# A minibinder against a pentapeptide repeat protein

The binder covered a band of loops on its target, a pentapeptide repeat protein. This surface was largely polar, with glutamines, histidines and charged side chains surrounding an exposed leucine and methionine.

Target sequence: MQQEYYQEQTFTKTSFPQNFRKVEFDSCVFNTCILNQMDLSDCRFIDCTFTNCDLSLVNVSRCSFQDVQFSQCKMMGISFSACSTFGLAFSFAHCQLQHSSFTKLKLKGLSFKACLLQEVDFSEADLSSSTFDECNMERAVFRQTNLEKADFRTSYNYSLDPEQNRLKKAKFSMLGIAGLLAKYDIIISK

The starting design had 89 residues and met the target with three helices.

Starting sequence: RTLAELDGEEARREYTKVKLEVLRELYNDPDNNYLFYLLAEHDRLHAQGLGEDDPEFRRVKAEAEALYKEFEAELDRRTDEELERRGLR

Computed backbone of the complex, before any changes:
Amino acid sequence: MQQEYYQEQTFTKTSFPQNFRKVEFDSCVFNTCILNQMDLSDCRFIDCTFTNCDLSLVNVSRCSFQDVQFSQCKMMGISFSACSTFGLAFSFAHCQLQHSSFTKLKLKGLSFKACLLQEVDFSEADLSSSTFDECNMERAVFRQTNLEKADFRTSYNYSLDPEQNRLKKAKFSMLGIAGLLAKYDIIISK
Amino acid sequence: RTLAELDGEEARREYTKVKLEVLRELYNDPDNNYLFYLLAEHDRLHAQGLGEDDPEFRRVKAEAEALYKEFEAELDRRTDEELERRGLR
Repeated sequence: MQQEYYQEQTFTKTSFPQNFRKVEFDSCVFNTCILNQMDLSDCRFIDCTFTNCDLSLVNVSRCSFQDVQFSQCKMMGISFSACSTFGLAFSFAHCQLQHSSFTKLKLKGLSFKACLLQEVDFSEADLSSSTFDECNMERAVFRQTNLEKADFRTSYNYSLDPEQNRLKKAKFSMLGIAGLLAKYDIIISK
Repeated sequence: RTLAELDGEEARREYTKVKLEVLRELYNDPDNNYLFYLLAEHDRLHAQGLGEDDPEFRRVKAEAEALYKEFEAELDRRTDEELERRGLR
């Protein structure tokens, strides 16, 4: 039975209909759900948590995410750039986000903890004051990105051009600072 | 029309579209199931507080990284082939 609204529901190991569009979830918990490749367009998620879910390649066009937390989720190839900007707030911990896109989004203060961010496209996003804690950022793309006050001190493998991005007061470790010099193809010892 | 004939933003959109279609094919390929298991196992161990000082964490991470490198190479190769088939390259 398909409903347009769910409140305070917990979905554990639940299979969903293939077409799961235009549904509102308020204060719902998704635990170990398999949602990969589904069309979730026009859904609204408010105060929801997703834990140990497979969300890879889902269509999130015009989805609303308001105070949503993702933990231990497989989330490859998601175009978050297409989601609704209304009240947009989410965070990620221990997630696999490879090949996802956050282009042009205003995500001030966004938190990534222990995420796989290889090949993620952050171009033209506002990620000021964001935190990338213990993230693998190999080949993550930063082009015309606002990273003022962003914290990279525990992230690794990043490469970003200081002349193409706003970095005022951004934080880097000495171990990772070479990532700001990648375009020069130089050899750095130690 | 080739990617070189499009403006920069349009070219990036077309490239990304083709790459995501190829990613979907590789995601559905059962030969990659072990890689996805290892990535999930790595996340599970890390969420339990294990790190580089744990031998199982190191083994899972190293094997996952090796297979992921092969996965990325295959993704790139198939994306180039598909761009060529569509006349975009």

All structures and changes in binding described here were predicted by a computational model, not observed. Each step made one edit to the working design, the best so far. Target residues are labelled as such, and all others are the binder's.

## The loops around target H99, L57 and Q96

The first step, K19R, changed a helix 1 lysine that only grazed target H99 and E119. Set against the working design, the variant was predicted to be an equivalent binder, and it was not kept. Arginine formed a salt bridge with target E119 but sat near the positive target R139, while E72 and L75 lost contacts with target H99. These effects may have cancelled.

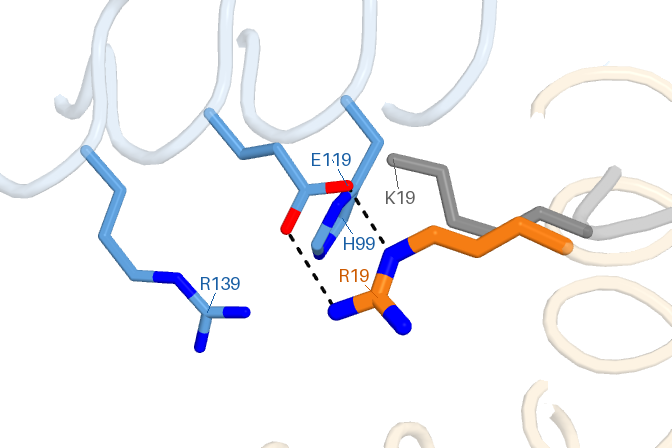
K19R beside target H99, E119 and R139, with the old side chain gray, the new one orange and target residues blue. Only one of the repeated predictions is pictured each time, with dashes for its possible hydrogen bonds; the text goes by what most predictions agree on, which may be fewer bonds.

Y27W replaced a helix 1 tyrosine that rested on target N36, S56 and L57 and hydrogen-bonded to target D54. In the model, the edit strongly disfavored binding, and it was dropped. No reliable pose emerged, perhaps because the larger ring, lacking a hydroxyl, could not reproduce tyrosine's fit.

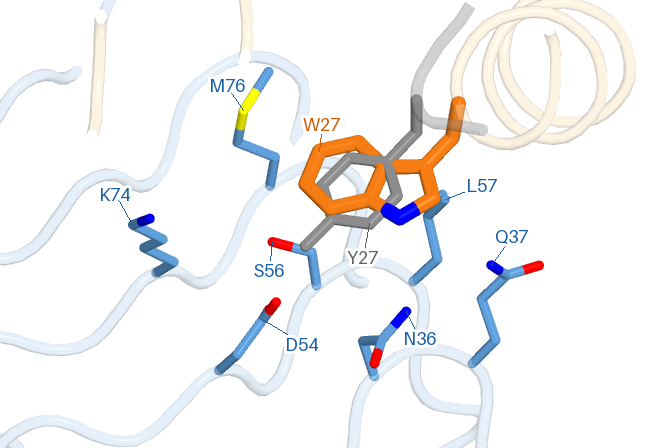
Y27W among target N36, D54, S56 and L57.

Y68N exchanged a helix 3 ring that lay against target Q98 and Q118. Modeling suggested that the binder retained its affinity, and Y68 stayed. Asparagine made no lasting contact, so the ring's packing apparently contributed little.

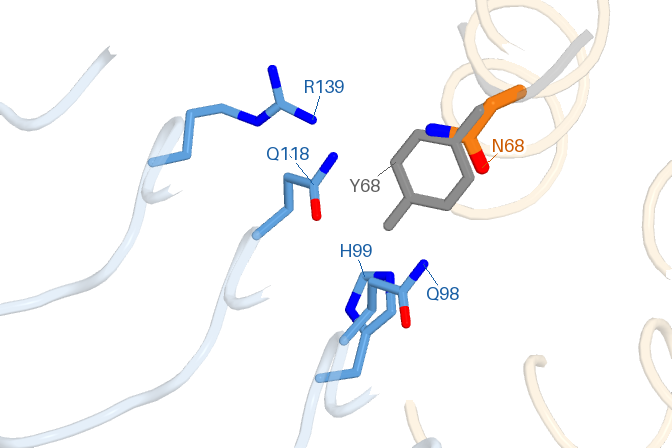
Y68N with target Q98, H99 and Q118.

E72L removed a helix 3 glutamate that hydrogen-bonded to target H99 but lay near the like charge of target E119. The result was a comparable predicted hit and was not adopted. Leucine leaned on target E119, and L75 left target H99. Relief from repulsion may have offset the lost contacts.

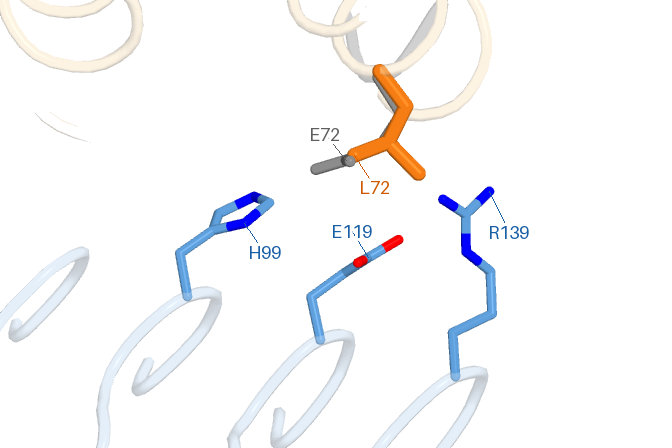
E72L with target H99, E119 and R139.

On helix 2, L39M changed a leucine packed against target Q96. Introduced into the working design, it produced a large loss in computed binding and was rejected. Methionine kept that packing and added a backbone hydrogen bond, but F36 lost target M76, H46 lost target E134 and Y68 lost target Q118. D76 also came near the negative target E119. The longer side chain may have shifted the whole binder.

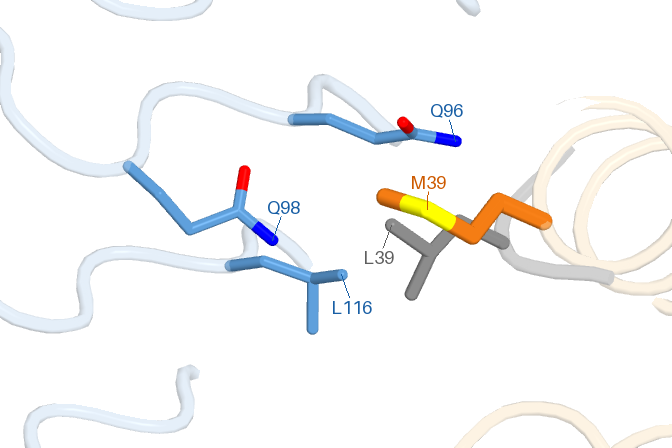
L39M with target Q96, Q98 and L116.

D76F replaced a helix 3 aspartate that had no stable contact. The variant was predicted to be a far stronger binder and became the working design. Phenylalanine lay against target H99 and E119, K19 gained a hydrogen bond to target H99, and Y27 settled against target D54, although L23 and Y68 each lost some packing. The ring probably supplied useful contact surface while removing negative charge near a target glutamate.

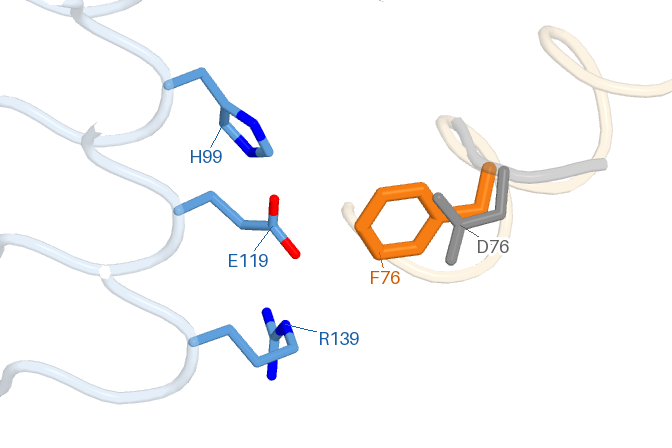
D76F with target H99, E119 and R139.

L39I swapped the leucine on target Q96 for its isomer. Applied to the working design, it sharply disfavored predicted binding and was discarded. Isoleucine still touched target Q96, but D43 lost its hydrogen bond there and F76 left target H99. Branching next to the backbone may have disturbed how helix 2 sat.

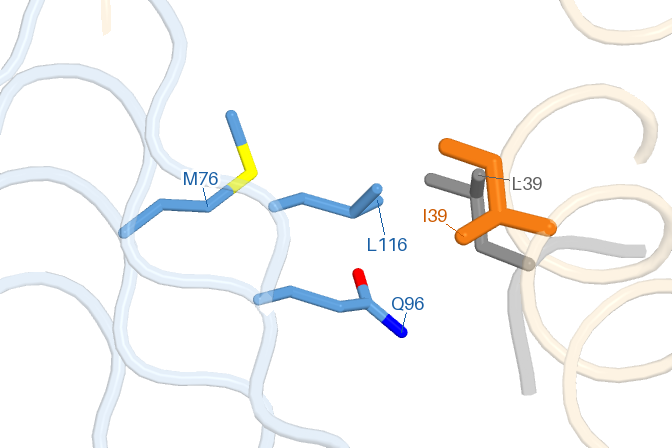
L39I with target M76, Q96 and L116.

## The edge at target R143 and the patch around target M76 and H94

L6V shortened a leucine in the binder's N-terminal loop that had no regular target contact. Modeling suggested that the binder gained affinity, and the edit was carried forward. Valine only brushed target R143, but T2 now met target R139, and L3 met target D121 and made a backbone hydrogen bond to target E119. The benefit was probably indirect, through a repositioned loop.

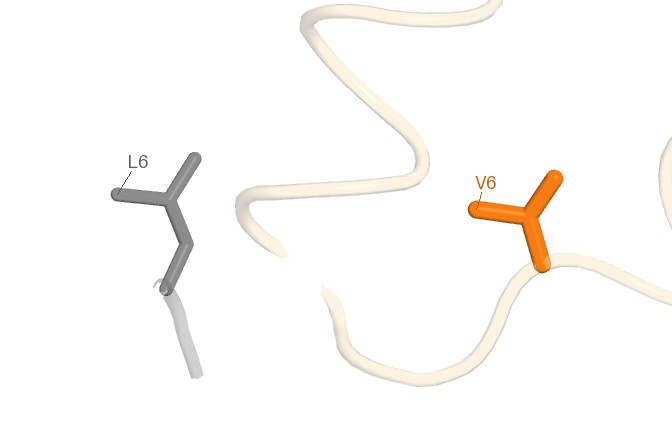
L6V, with the old binder laid onto the new pose and no target residue close enough to draw.

F71V removed a helix 3 ring that rested on target M76. This gave a weaker predicted hit than the working design, so F71 stayed. Valine made no steady contact, presumably being too short to reach the methionine, a favorable partner for aromatic rings.

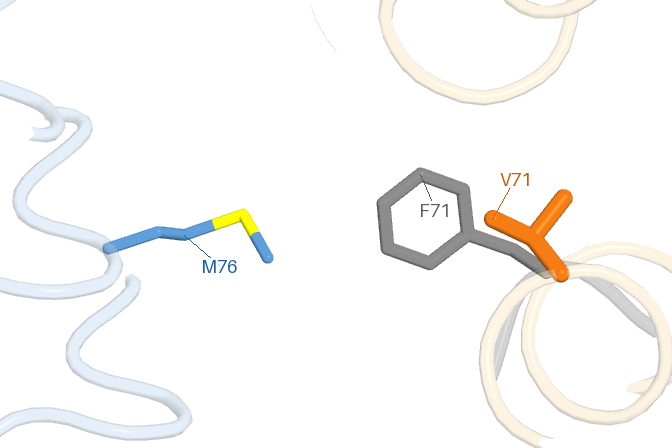
F71V with target M76.

L39D put a charge where leucine had pressed on target Q96. It produced no net change in modelled binding and was not kept. Aspartate made a salt bridge with target K74 and a hydrogen bond to target Q96, while D43 lost its own bond there and H46 and A47 lost packing on target H94. Aspartate branches at the same carbon as leucine, unlike methionine or isoleucine, so shape may have mattered more than hydrophobicity.

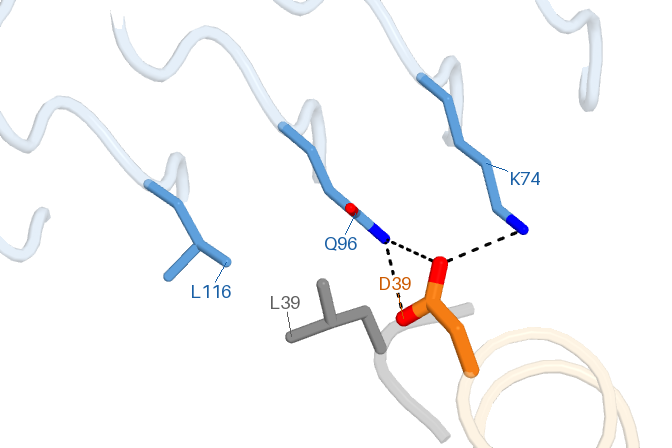
L39D with target K74, Q96 and L116.

D43P replaced a helix 2 aspartate that touched target H94 and hydrogen-bonded to target Q96. The variant was an equivalent binder by prediction and was set aside. Proline kept only the histidine contact, suggesting that the hydrogen bond was dispensable.

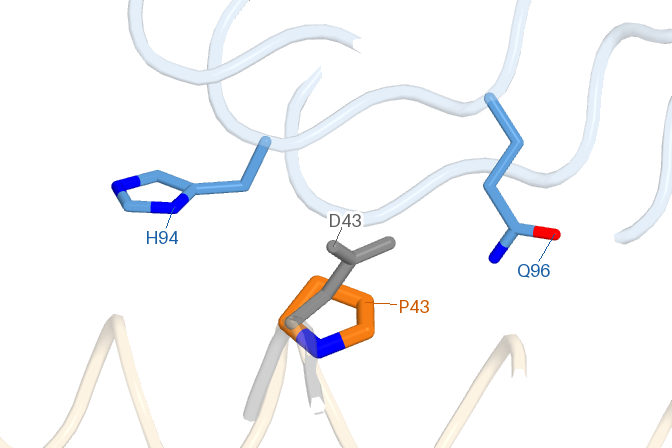
D43P with target H94 and Q96.

K17E reversed a helix 1 charge that had no settled partner on the target. It was computed to be binding-neutral, and K17 remained. Glutamate found no partner either, which likely explained the indifference.

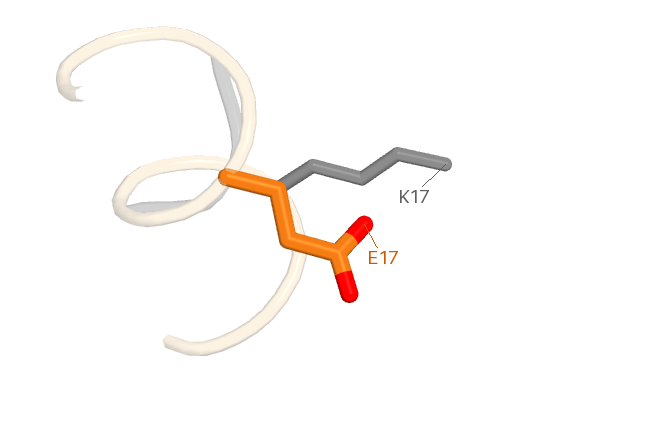
K17E, with no target residue close enough to draw.

## The target histidines and their polar neighbors

L75S changed a helix 3 leucine lying against target H99. Modeling suggested that the binder lost much of its affinity, and the edit was dropped. Serine held no contact, K19 also lost target H99, and L23 moved from target M76 to that histidine. Leucine's bulk probably organized the surrounding side chains.

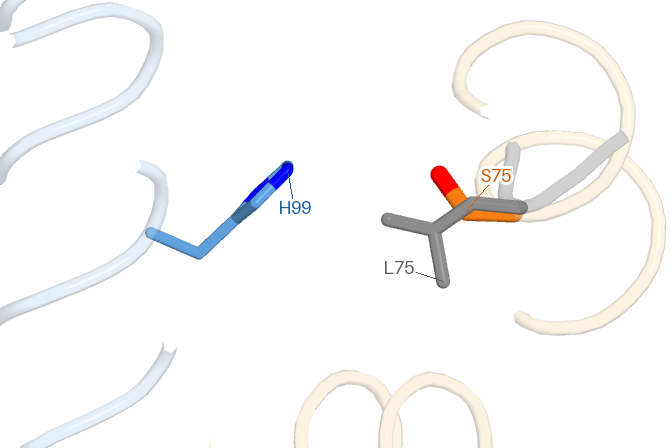
L75S with target H99.

E72W replaced a glutamate that hydrogen-bonded to target H99 and by now formed a salt bridge with target R139. The binder was a far weaker predicted hit and was rejected. Tryptophan spread over target Q98, H99, Q118, E119 and R139, but helix 2 lost packing on target H94 and Q96. Since leucine had been tolerated earlier, excess bulk was a plausible cause, though losing the newer salt bridge may also have counted.

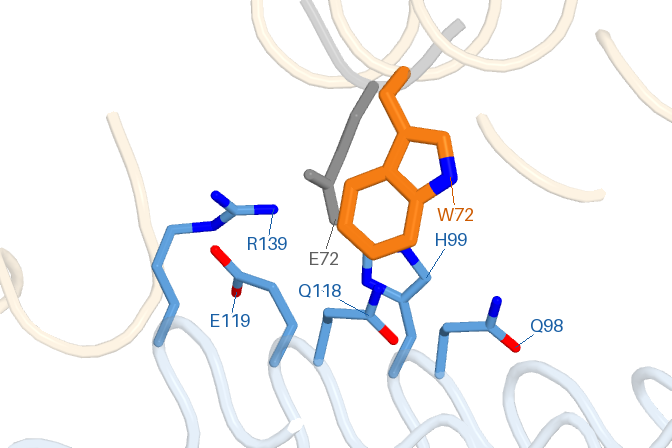
E72W among target Q98, H99, Q118, E119 and R139.

D43M exchanged the aspartate that contacted target H94 and Q96. It produced a gain in predicted binding and entered the working design. Methionine lay against target H94 and L116, while H46 gained a hydrogen bond to target H94 and packing on target A114. L39 left target Q96. The long nonpolar side chain seemed to benefit from a surface that neither aspartate nor proline reached.

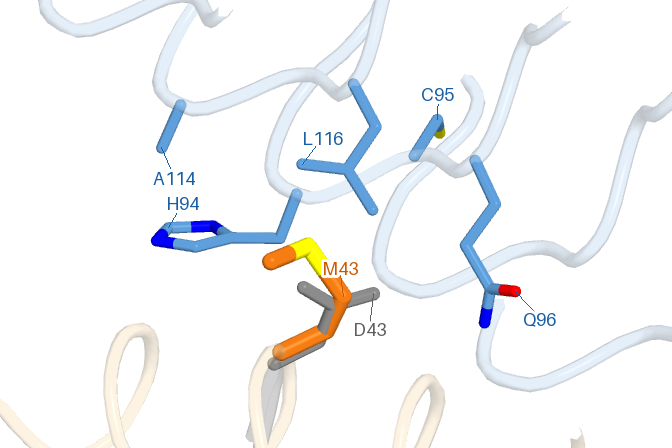
D43M with target H94, Q96, A114 and L116.

A40N enlarged a helix 2 alanine that scarcely reached target K74 and Q96. Set against the working design, the variant was computed to bind equivalently and was not adopted. Asparagine touched target K74 and hydrogen-bonded to target Q96, perhaps only repaying the cost of taking polar groups out of water.

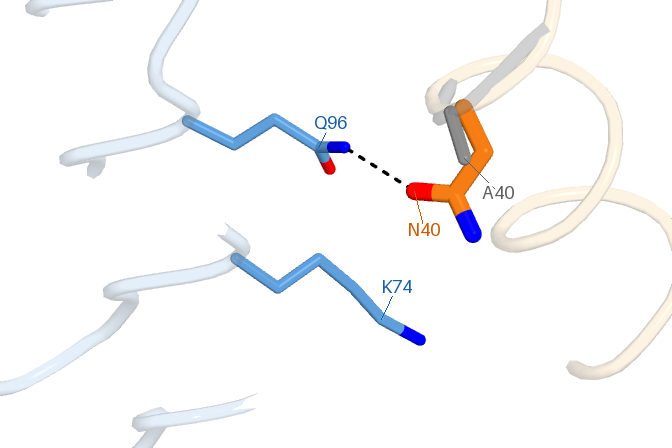
A40N with target K74 and Q96.

R12L removed a helix 1 arginine that lay against target R143 despite their like charges. The edit was binding-neutral in the model and was not kept. Leucine skimmed target D121 and R143, and L3 and V6 gained contacts, but F76 lost target R139. Any relief from repulsion may have been balanced by lost packing.

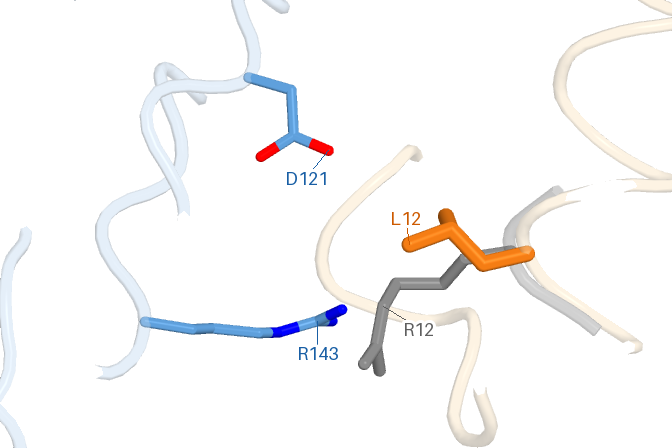
R12L with target D121 and R143.

## The whole interface

The best design carried L6V, D43M and D76F. It was predicted to bind far better than the start, with a confidently modelled interface.

Final sequence: RTLAEVDGEEARREYTKVKLEVLRELYNDPDNNYLFYLLAEHMRLHAQGLGEDDPEFRRVKAEAEALYKEFEAELFRRTDEELERRGLR

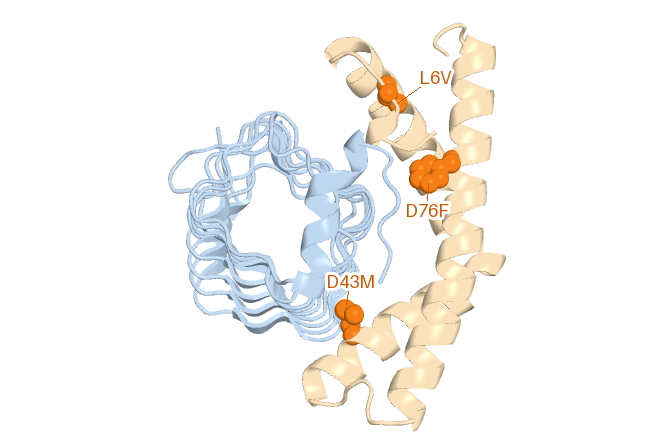
The final complex, with the target pale blue, the binder pale orange and side chains that differ from the start as orange spheres.

The predictions favored substantial nonpolar side chains on this mostly polar surface: L75 and F76 against target H99, F71 against target M76, and M43 against target H94 and L116. They also favored tyrosine at 27, bonded to target D54, and valine at 6, with the N-terminal loop lying along the target. Position 39 accepted leucine or aspartate, and position 72 glutamate or leucine.

They argued against tryptophan at 27 or 72, small side chains at 71 or 75, and methionine or isoleucine at 39. New polar contacts from edits at 19, 39 and 40 brought no predicted gain, and added contact at one position was best judged by what the rest of the interface kept.